Interviewer: The target is a bacterial type II toxin-antitoxin system RelE/ParE family toxin.

Target sequence: MAQVRLSARAFADLERIFEFIADRDPARALQTVQRIREAVMILERHPLIGRPVEEGRRELVMAHGRGTYVALYRWFPAEEGVLVLAVRHGCEAGHED

Starting nanobody, numbered sequentially along the chain: EVQLVESGGGLVQAGGSLRLSCAASGFTFSDYRMYWYRQAPGKQRVVVASIKGDTVSGYSNSVKGRFTISRDNAKNTVYLQMNSLKPEDTAVYYCARLELEAIFVEAHWGQGTQVTVSS

Here is the predicted structure of the unmutated complex.
Amino acid sequence: MAQVRLSARAFADLERIFEFIADRDPARALQTVQRIREAVMILERHPLIGRPVEEGRRELVMAHGRGTYVALYRWFPAEEGVLVLAVRHGCEAGHED
Amino acid sequence: EVQLVESGGGLVQAGGSLRLSCAASGFTFSDYRMYWYRQAPGKQRVVVASIKGDTVSGYSNSVKGRFTISRDNAKNTVYLQMNSLKPEDTAVYYCARLELEAIFVEAHWGQGTQVTVSS
């Protein structure tokens, strides 16, 4: 299985998403983090599941309720490692779509 | 060491009110979002309210409009004002500090205070 790690940017993104939702709806914030955790853990078994994007990166689309989240990541086959580079809400700006 | 101590629970008739308090120590209280959770008999512990700073408060749908979370940073205390209480509000109520560690949520809990709402 691949080792999945979060970059400093990806961790900050998760905090931002959590705090934004928790300001109004703490139950939804906790559910959202749980769903992101579940999706990211899929990368341990299936590091190539995300769609390829530029610069050798991939995007994993994660649906939750009416919203979507996108994890930008890179797969390192020699190290059996996945690095999550960023996480965004599906409505945030992205050039990869 | 993080310590959280709840008080103010009791028996109250439906339609009544209670105010819970949670005294905090062992950390810089004002820096943290604080939470109230509850656990009804035979059920999992669920969040009912959170507060960040003095004014940013959020609620679960089941308590919105009836419960108010507040805090007094000078006293290191978070409060839950519970109005229009219903029998389904019967639970042990817990104060919590949560932290996001990567994709995991870490929690510090108090001992809880029992709230019982009779018909």

Designer: Every structure and binding outcome here comes from computation rather than measurement.

Interviewer: Suppose Ser57Val/Phe104Trp is introduced into the binder. What happens to its binding?

Designer: Ser57 in CDR2 grazes the target's Asp23, and Phe104 in CDR3 rests against target Arg37. Binding is predicted to weaken sharply, and no reliable complex emerges. The larger ring may fit poorly, or the branched valine may disturb CDR2, but the two effects can't be separated.

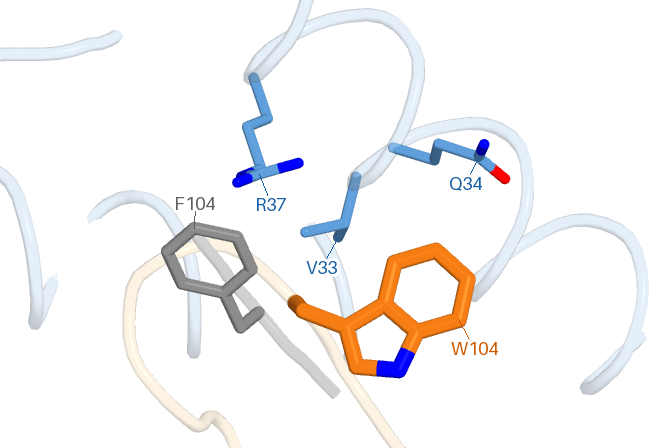
Phe104Trp, with the old side chain in gray, the new one in orange, and target Val33, Gln34 and Arg37 in blue. Each close-up shows one of several predicted models, with close polar atoms joined by dashes; the text counts only contacts that most of the models share.

Interviewer: Can Arg33Asn out-bind the reference, our best design so far, which is still the starting one?

Designer: Arg33 in CDR1 forms salt bridges with target Glu19 and Asp23, hydrogen-bonds to the backbone of Glu19 and Ala22, and leans on Ala22. The variant is predicted to fall far short, with no dependable placement. Asparagine is neutral and probably too short to replace that network.

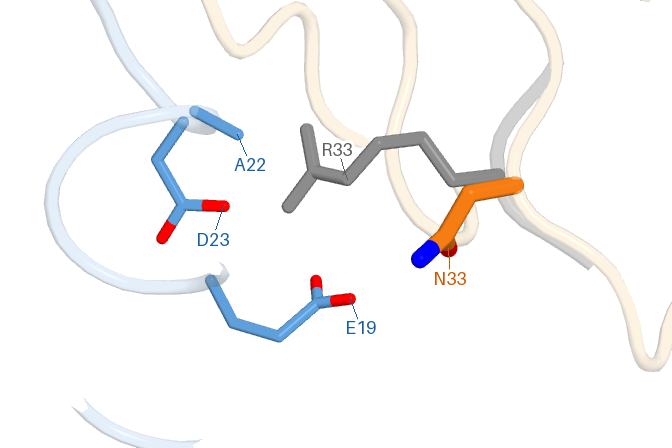
Arg33Asn laid onto the reference's pose, beside target Glu19, Ala22 and Asp23.

Interviewer: Is the Ile103Leu variant a stronger binder?

Designer: Ile103 in CDR3 sits against target Leu6 and Arg37. Yes, the prediction is stronger binding, and this becomes the reference. Leucine keeps both contacts and also reaches target Val40. Moving the branch farther from the backbone seems to suit this largely nonpolar patch between strand and helix.

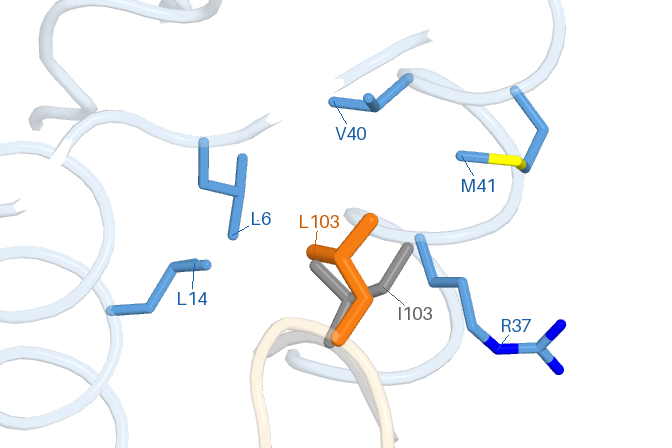
Ile103Leu among target Leu6, Leu14, Arg37, Val40 and Met41.

Interviewer: Does Gly58Asn enhance binding to the target?

Designer: Gly58 in CDR2 skims the target from Ala22 through Pro26. No, it greatly reduces predicted binding, leaving no trustworthy pose. There may be no room for a side chain so near the target, or the binder's backbone may need glycine's flexibility.

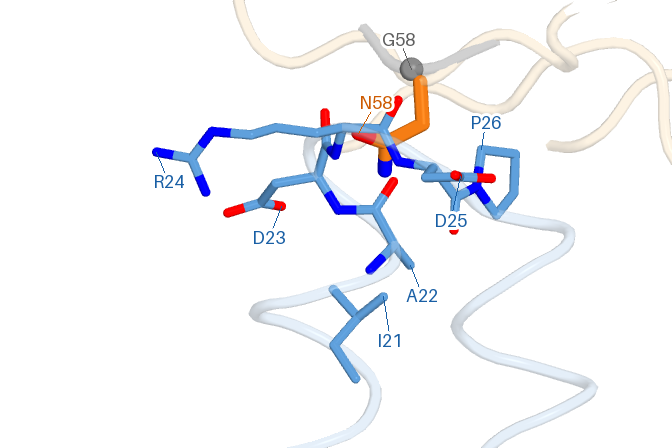
Gly58Asn laid onto the reference's pose, alongside target Ile21 through Pro26.

Interviewer: Is Ser50Trp/Ala102Phe a stronger binder than the reference?

Designer: Ser50 in CDR2 hydrogen-bonds to the backbone of target Ala22 and lies against Pro26. Ala102 in CDR3 brushes target Leu6, Phe11 and Leu14. No, it is modelled as much weaker, without a clear binding arrangement. Both small residues become bulky aromatics, so crowding at either site is plausible.

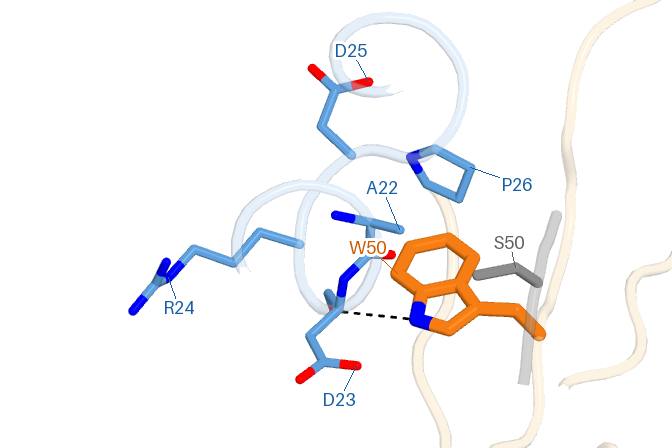
Ser50Trp beside target Ala22 through Pro26.

Interviewer: Suppose the next round brings in Leu98Tyr/Leu103Gln. What happens then?

Designer: Leu98 in CDR3 only just reaches target Leu30, while Leu103 nestles against target Leu6, Arg37 and Val40. Binding is expected to drop steeply, and the binder's position becomes uncertain. A polar amide may suit the patch around position 103 poorly, though the tyrosine could also contribute.

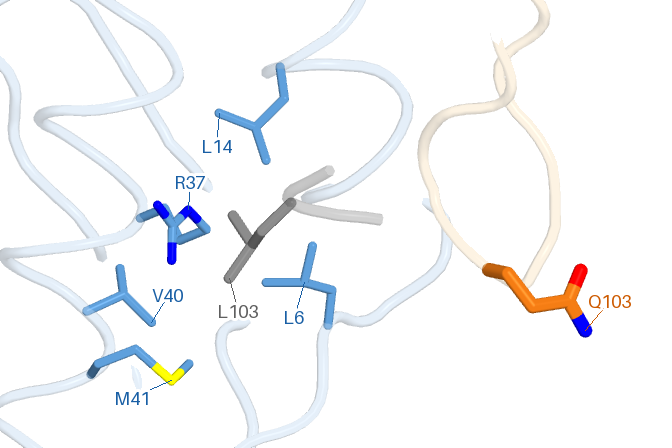
Leu103Gln laid onto the reference's pose, near target Leu6, Arg37 and Val40.

Interviewer: Can Ser50Ala/Glu101Asp out-bind the reference?

Designer: Ser50 has its hydrogen bond to target Ala22, and Glu101 in CDR3 lightly touches target Phe11. No, it falls far short in the prediction, with no convincing complex. Alanine lacks serine's hydroxyl, which is a tempting explanation, but the shortened acid at 101 can't be ruled out.

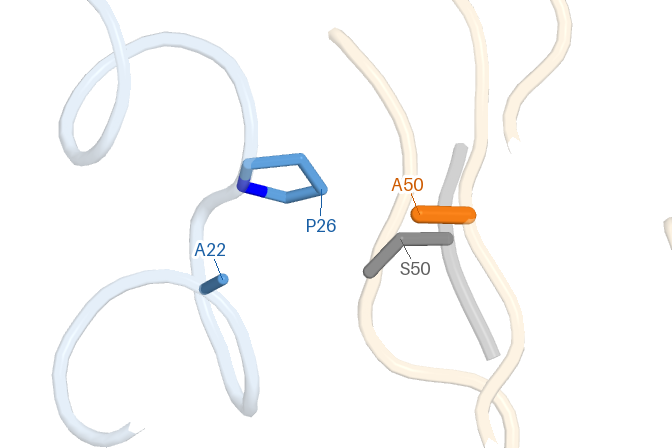
Ser50Ala next to target Ala22 and Pro26.

Interviewer: Is the Gly58Leu/Leu103Glu variant a stronger binder?

Designer: Gly58 lies along target Ala22 to Pro26, and Leu103 meets target Leu6, Arg37 and Val40. No, it is predicted to be far weaker, and its contacts can't be read reliably. Leucine may crowd the glycine site, and burying glutamate's charge could cost more than pairing with Arg37 repays. Either might be enough.

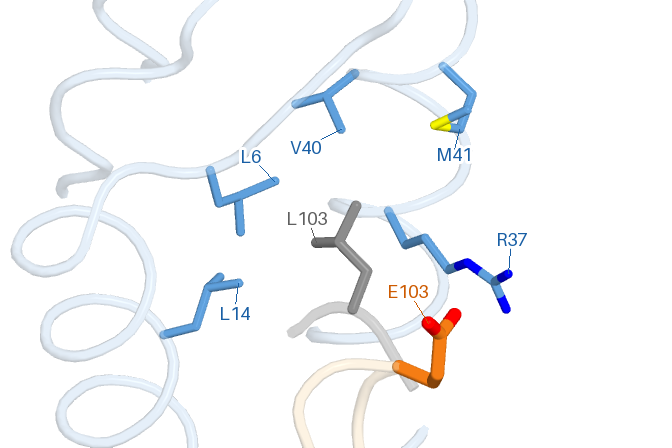
Leu103Glu among target Leu6, Leu14, Arg37, Val40 and Met41.

Interviewer: Does Ser50Arg alone enhance binding?

Designer: Ser50 is tucked against target Ala22 and Pro26. No, computed binding is greatly reduced, with no settled pose. Although the target's acidic Glu19 and Asp23 are nearby, this spot probably needs a small hydrogen-bonding side chain. That reading also fits the rounds containing tryptophan and alanine here.

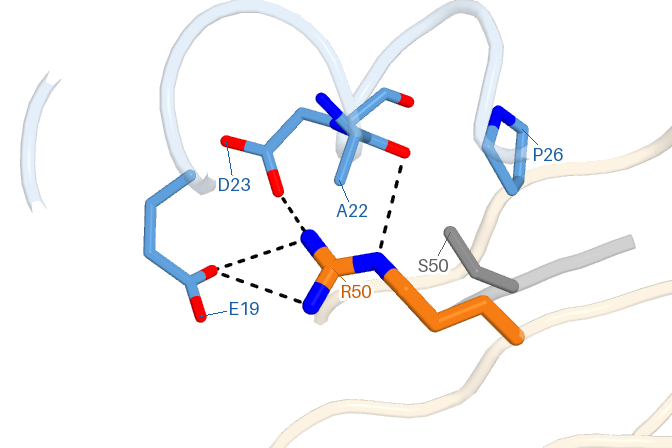
Ser50Arg with target Glu19, Ala22, Asp23 and Pro26.

Interviewer: Is Lys52Arg a stronger binder than the reference?

Designer: Lys52 in CDR2 makes salt bridges to target Glu19 and Asp23. Yes, it is predicted to be stronger, so it joins Ile103Leu in the reference. Arginine bridges only to Asp23, so the contacts alone don't explain the gain. Its flat guanidinium group may pair with that carboxylate in a better geometry.

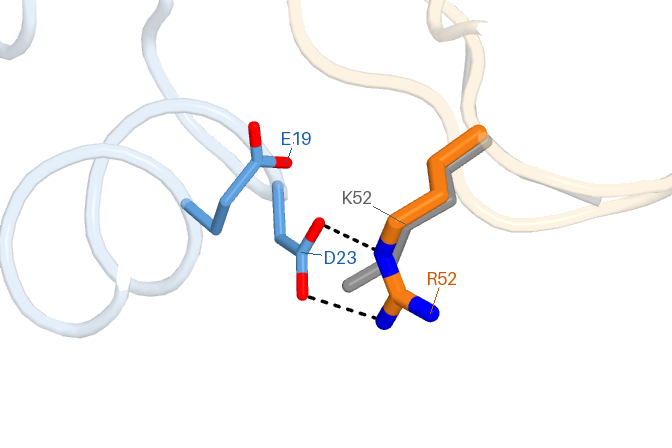
Lys52Arg beside target Glu19 and Asp23.

Interviewer: Suppose Leu100Phe is added. How does binding respond?

Designer: In the reference, Leu100 of CDR3 presses on target Glu15, Phe18 and Val33. Binding is expected to weaken, so leucine stays. Phenylalanine keeps those neighbours and adds target Leu14, but touching more needn't mean fitting better. The rigid ring may sit less comfortably against these helices.

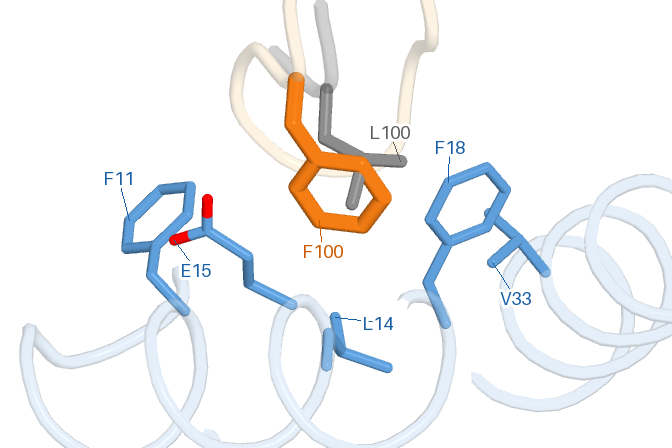
Leu100Phe among target Phe11, Leu14, Glu15, Phe18 and Val33.

Interviewer: Can Arg33Phe out-bind the reference?

Designer: Arg33 still engages target Glu19, Ala22 and Asp23. No, the prediction puts it far behind, with no credible placement. Phenylalanine offers bulk and asparagine offers polarity, yet neither replaces arginine. The site appears to need reach, positive charge and hydrogen-bond donors together.

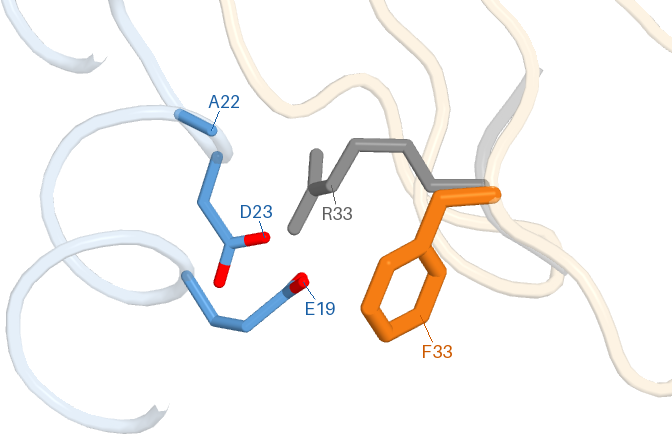
Arg33Phe laid onto the reference's pose, beside target Glu19, Ala22 and Asp23.

Interviewer: Is the Ala102Ser variant a stronger binder?

Designer: Ala102 makes glancing contact with target Leu6, Phe11 and Leu14. No, it is predicted to bind about as well, and the reference is unchanged. Serine grazes the same residues, and binder Leu103 gains a backbone hydrogen bond to target Arg37, without evident benefit. Either small residue seems acceptable.

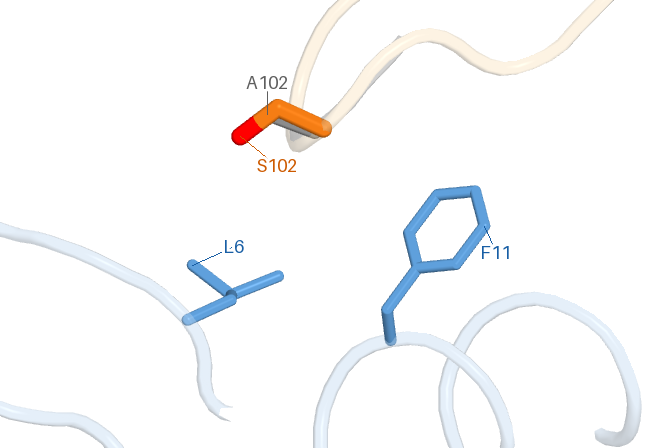
Ala102Ser near target Leu6 and Phe11.

Interviewer: Does Tyr59Val enhance binding?

Designer: Tyr59 in CDR2 shares a backbone-to-backbone hydrogen bond with target Arg24. No, modelled binding falls sharply. That bond disappears, valine only skims target Arg24 and Pro26, and binder Tyr35 loses its contact with Pro26. The tyrosine side chain may hold the backbone where the bond can form.

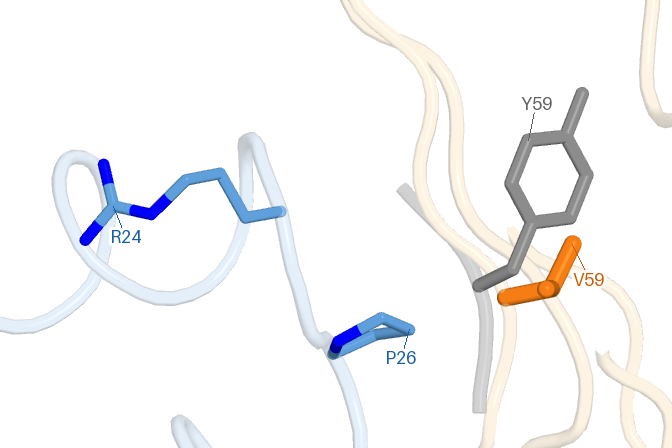
Tyr59Val beside target Arg24 and Pro26.

Interviewer: Is Tyr59Trp a stronger binder than the reference?

Designer: This replaces the same tyrosine, with its backbone bond to target Arg24. No, it is predicted to be weaker, though the loss is smaller than with valine. Tryptophan makes no lasting target contact. Binder Arg52 gains a salt bridge to target Glu19, binder Thr55 meets target Asp23, and the hydrogen bond to target Ala22 passes from binder Ser50 to Ser57. Binder Tyr35 and Val47 lose target Phe18 and Leu30, respectively. This suggests a shift into a less favorable seating.

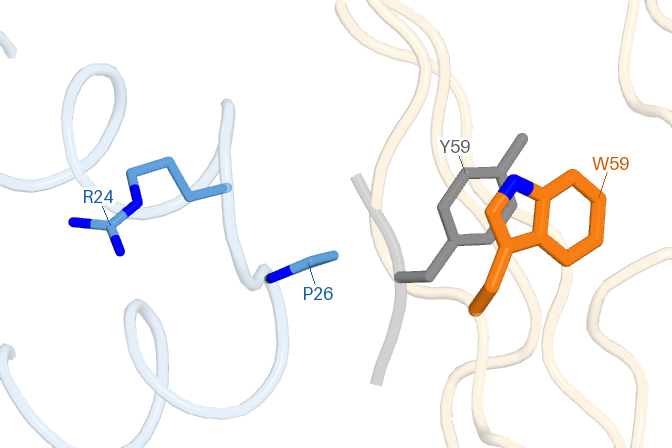
Tyr59Trp beside target Arg24 and Pro26.

Interviewer: Suppose Glu101Lys/Ala102Ser is introduced. What happens to binding?

Designer: Both old residues brush target Phe11, and Ala102 also grazes target Leu6 and Leu14. Binding is predicted to improve, and both substitutions enter the reference. Their light contacts persist, while binder Tyr35 loses target Phe18, so the contacts don't explain it. Since Ala102Ser alone changes little, the lysine probably matters, by itself or together with serine, perhaps through longer-range electrostatics or the loop's shape.

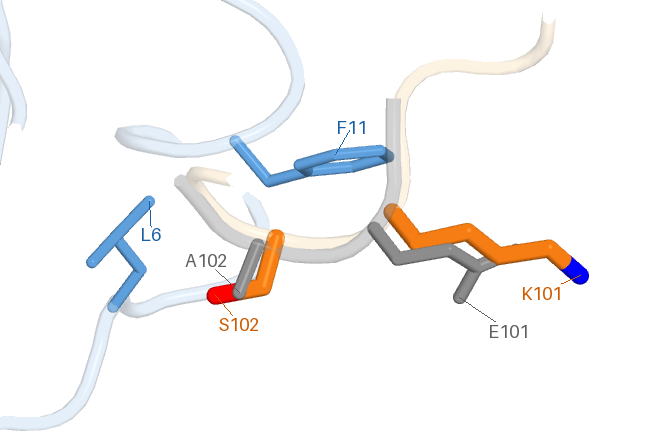
Glu101Lys/Ala102Ser near target Leu6 and Phe11.

Interviewer: Can Ser102Ala/Phe104Asn out-bind this new reference?

Designer: Ser102 lightly touches target Leu6, Phe11 and Leu14, and Phe104 lies against target Arg37. No, the prediction is a tie, and neither substitution is kept. Alanine keeps the light contacts, asparagine hydrogen-bonds to Arg37, and binder Tyr35 regains target Phe18. A polar bond may be able to stand in for the ring's packing.

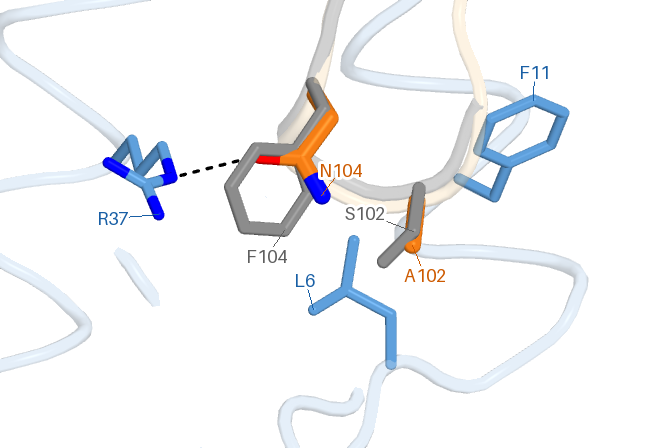
Ser102Ala/Phe104Asn with target Leu6, Phe11 and Arg37.

Interviewer: Is the Tyr59Arg/Ser102Thr variant a stronger binder?

Designer: Tyr59 holds the backbone of target Arg24, and Ser102 skims target Leu6, Phe11 and Leu14. No, it is computed to be much weaker. Arginine finds no stable partner, and threonine no longer reaches Leu6. The same new contacts appear as with Tyr59Trp, while binder Val47, Ser50 and Val56 lose their links to target Leu30, Ala22 and Asp23, respectively. That resemblance points to position 59, although threonine may share responsibility.

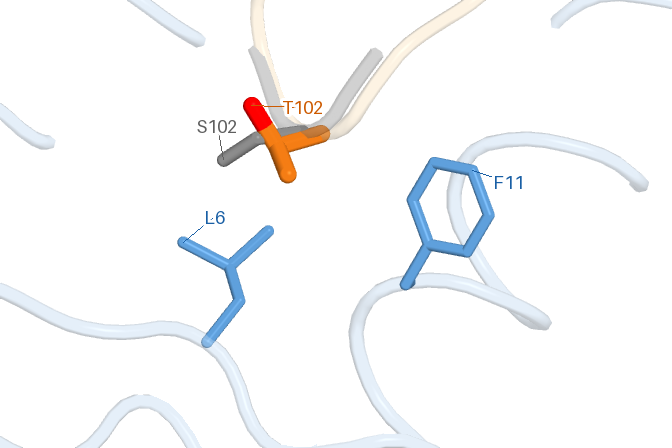
Ser102Thr near target Leu6 and Phe11.

Interviewer: Does Val105Met enhance binding?

Designer: Val105 in CDR3 rests on target Leu30. No, predicted binding is essentially unaltered, so valine stays. Methionine keeps Leu30 and extends to target Phe18, while binder Tyr35 loses target Pro26. The gain and the loss may offset each other.

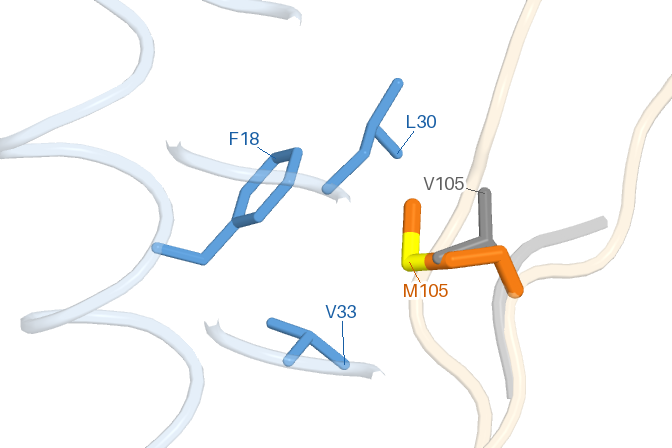
Val105Met with target Phe18, Leu30 and Val33.

Interviewer: Which design comes out best overall?

Designer: The one carrying Lys52Arg/Glu101Lys/Ala102Ser/Ile103Leu. It is predicted to bind far better than the starting design, with moderate confidence in the modelled interface.

Final sequence: EVQLVESGGGLVQAGGSLRLSCAASGFTFSDYRMYWYRQAPGKQRVVVASIRGDTVSGYSNSVKGRFTISRDNAKNTVYLQMNSLKPEDTAVYYCARLELKSLFVEAHWGQGTQVTVSS

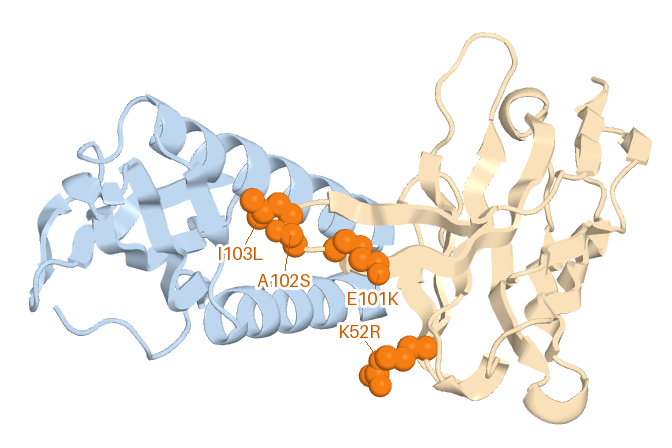
The whole final complex, with the target in pale blue, the binder in pale orange, and side chains that differ from the start as orange spheres.

Interviewer: So what does this target want from a binder?

Designer: The predictions favor positive charge facing the target's Glu19 and Asp23, with arginine at binder positions 33 and 52. Next to that, they favor a close fit along target Ala22 to Pro26, supplied by the binder's small, hydrogen-bonding Ser50, its Gly58 and the backbone bond of its Tyr59. Binder Tyr35, Val56 and framework Val47 add packing, though no round varies them.

In CDR3, they favor medium-sized nonpolar side chains: Leu100 against target Phe11, Leu14 and Glu15, and Leu103 against target Leu6, Arg37 and Val40. Between them, lysine at 101 with serine at 102 does best. There is some latitude nearby, since methionine serves at 105, as does asparagine at 104 alongside alanine at 102.

They argue against replacing binder Arg33 or Tyr59, enlarging Ser50, or putting phenylalanine at 100 or a side chain at 58. Polar residues at 103 also look unfavorable, though that evidence comes only from paired substitutions. Throughout, the predictions favor matching shape and charge over simply adding contacts.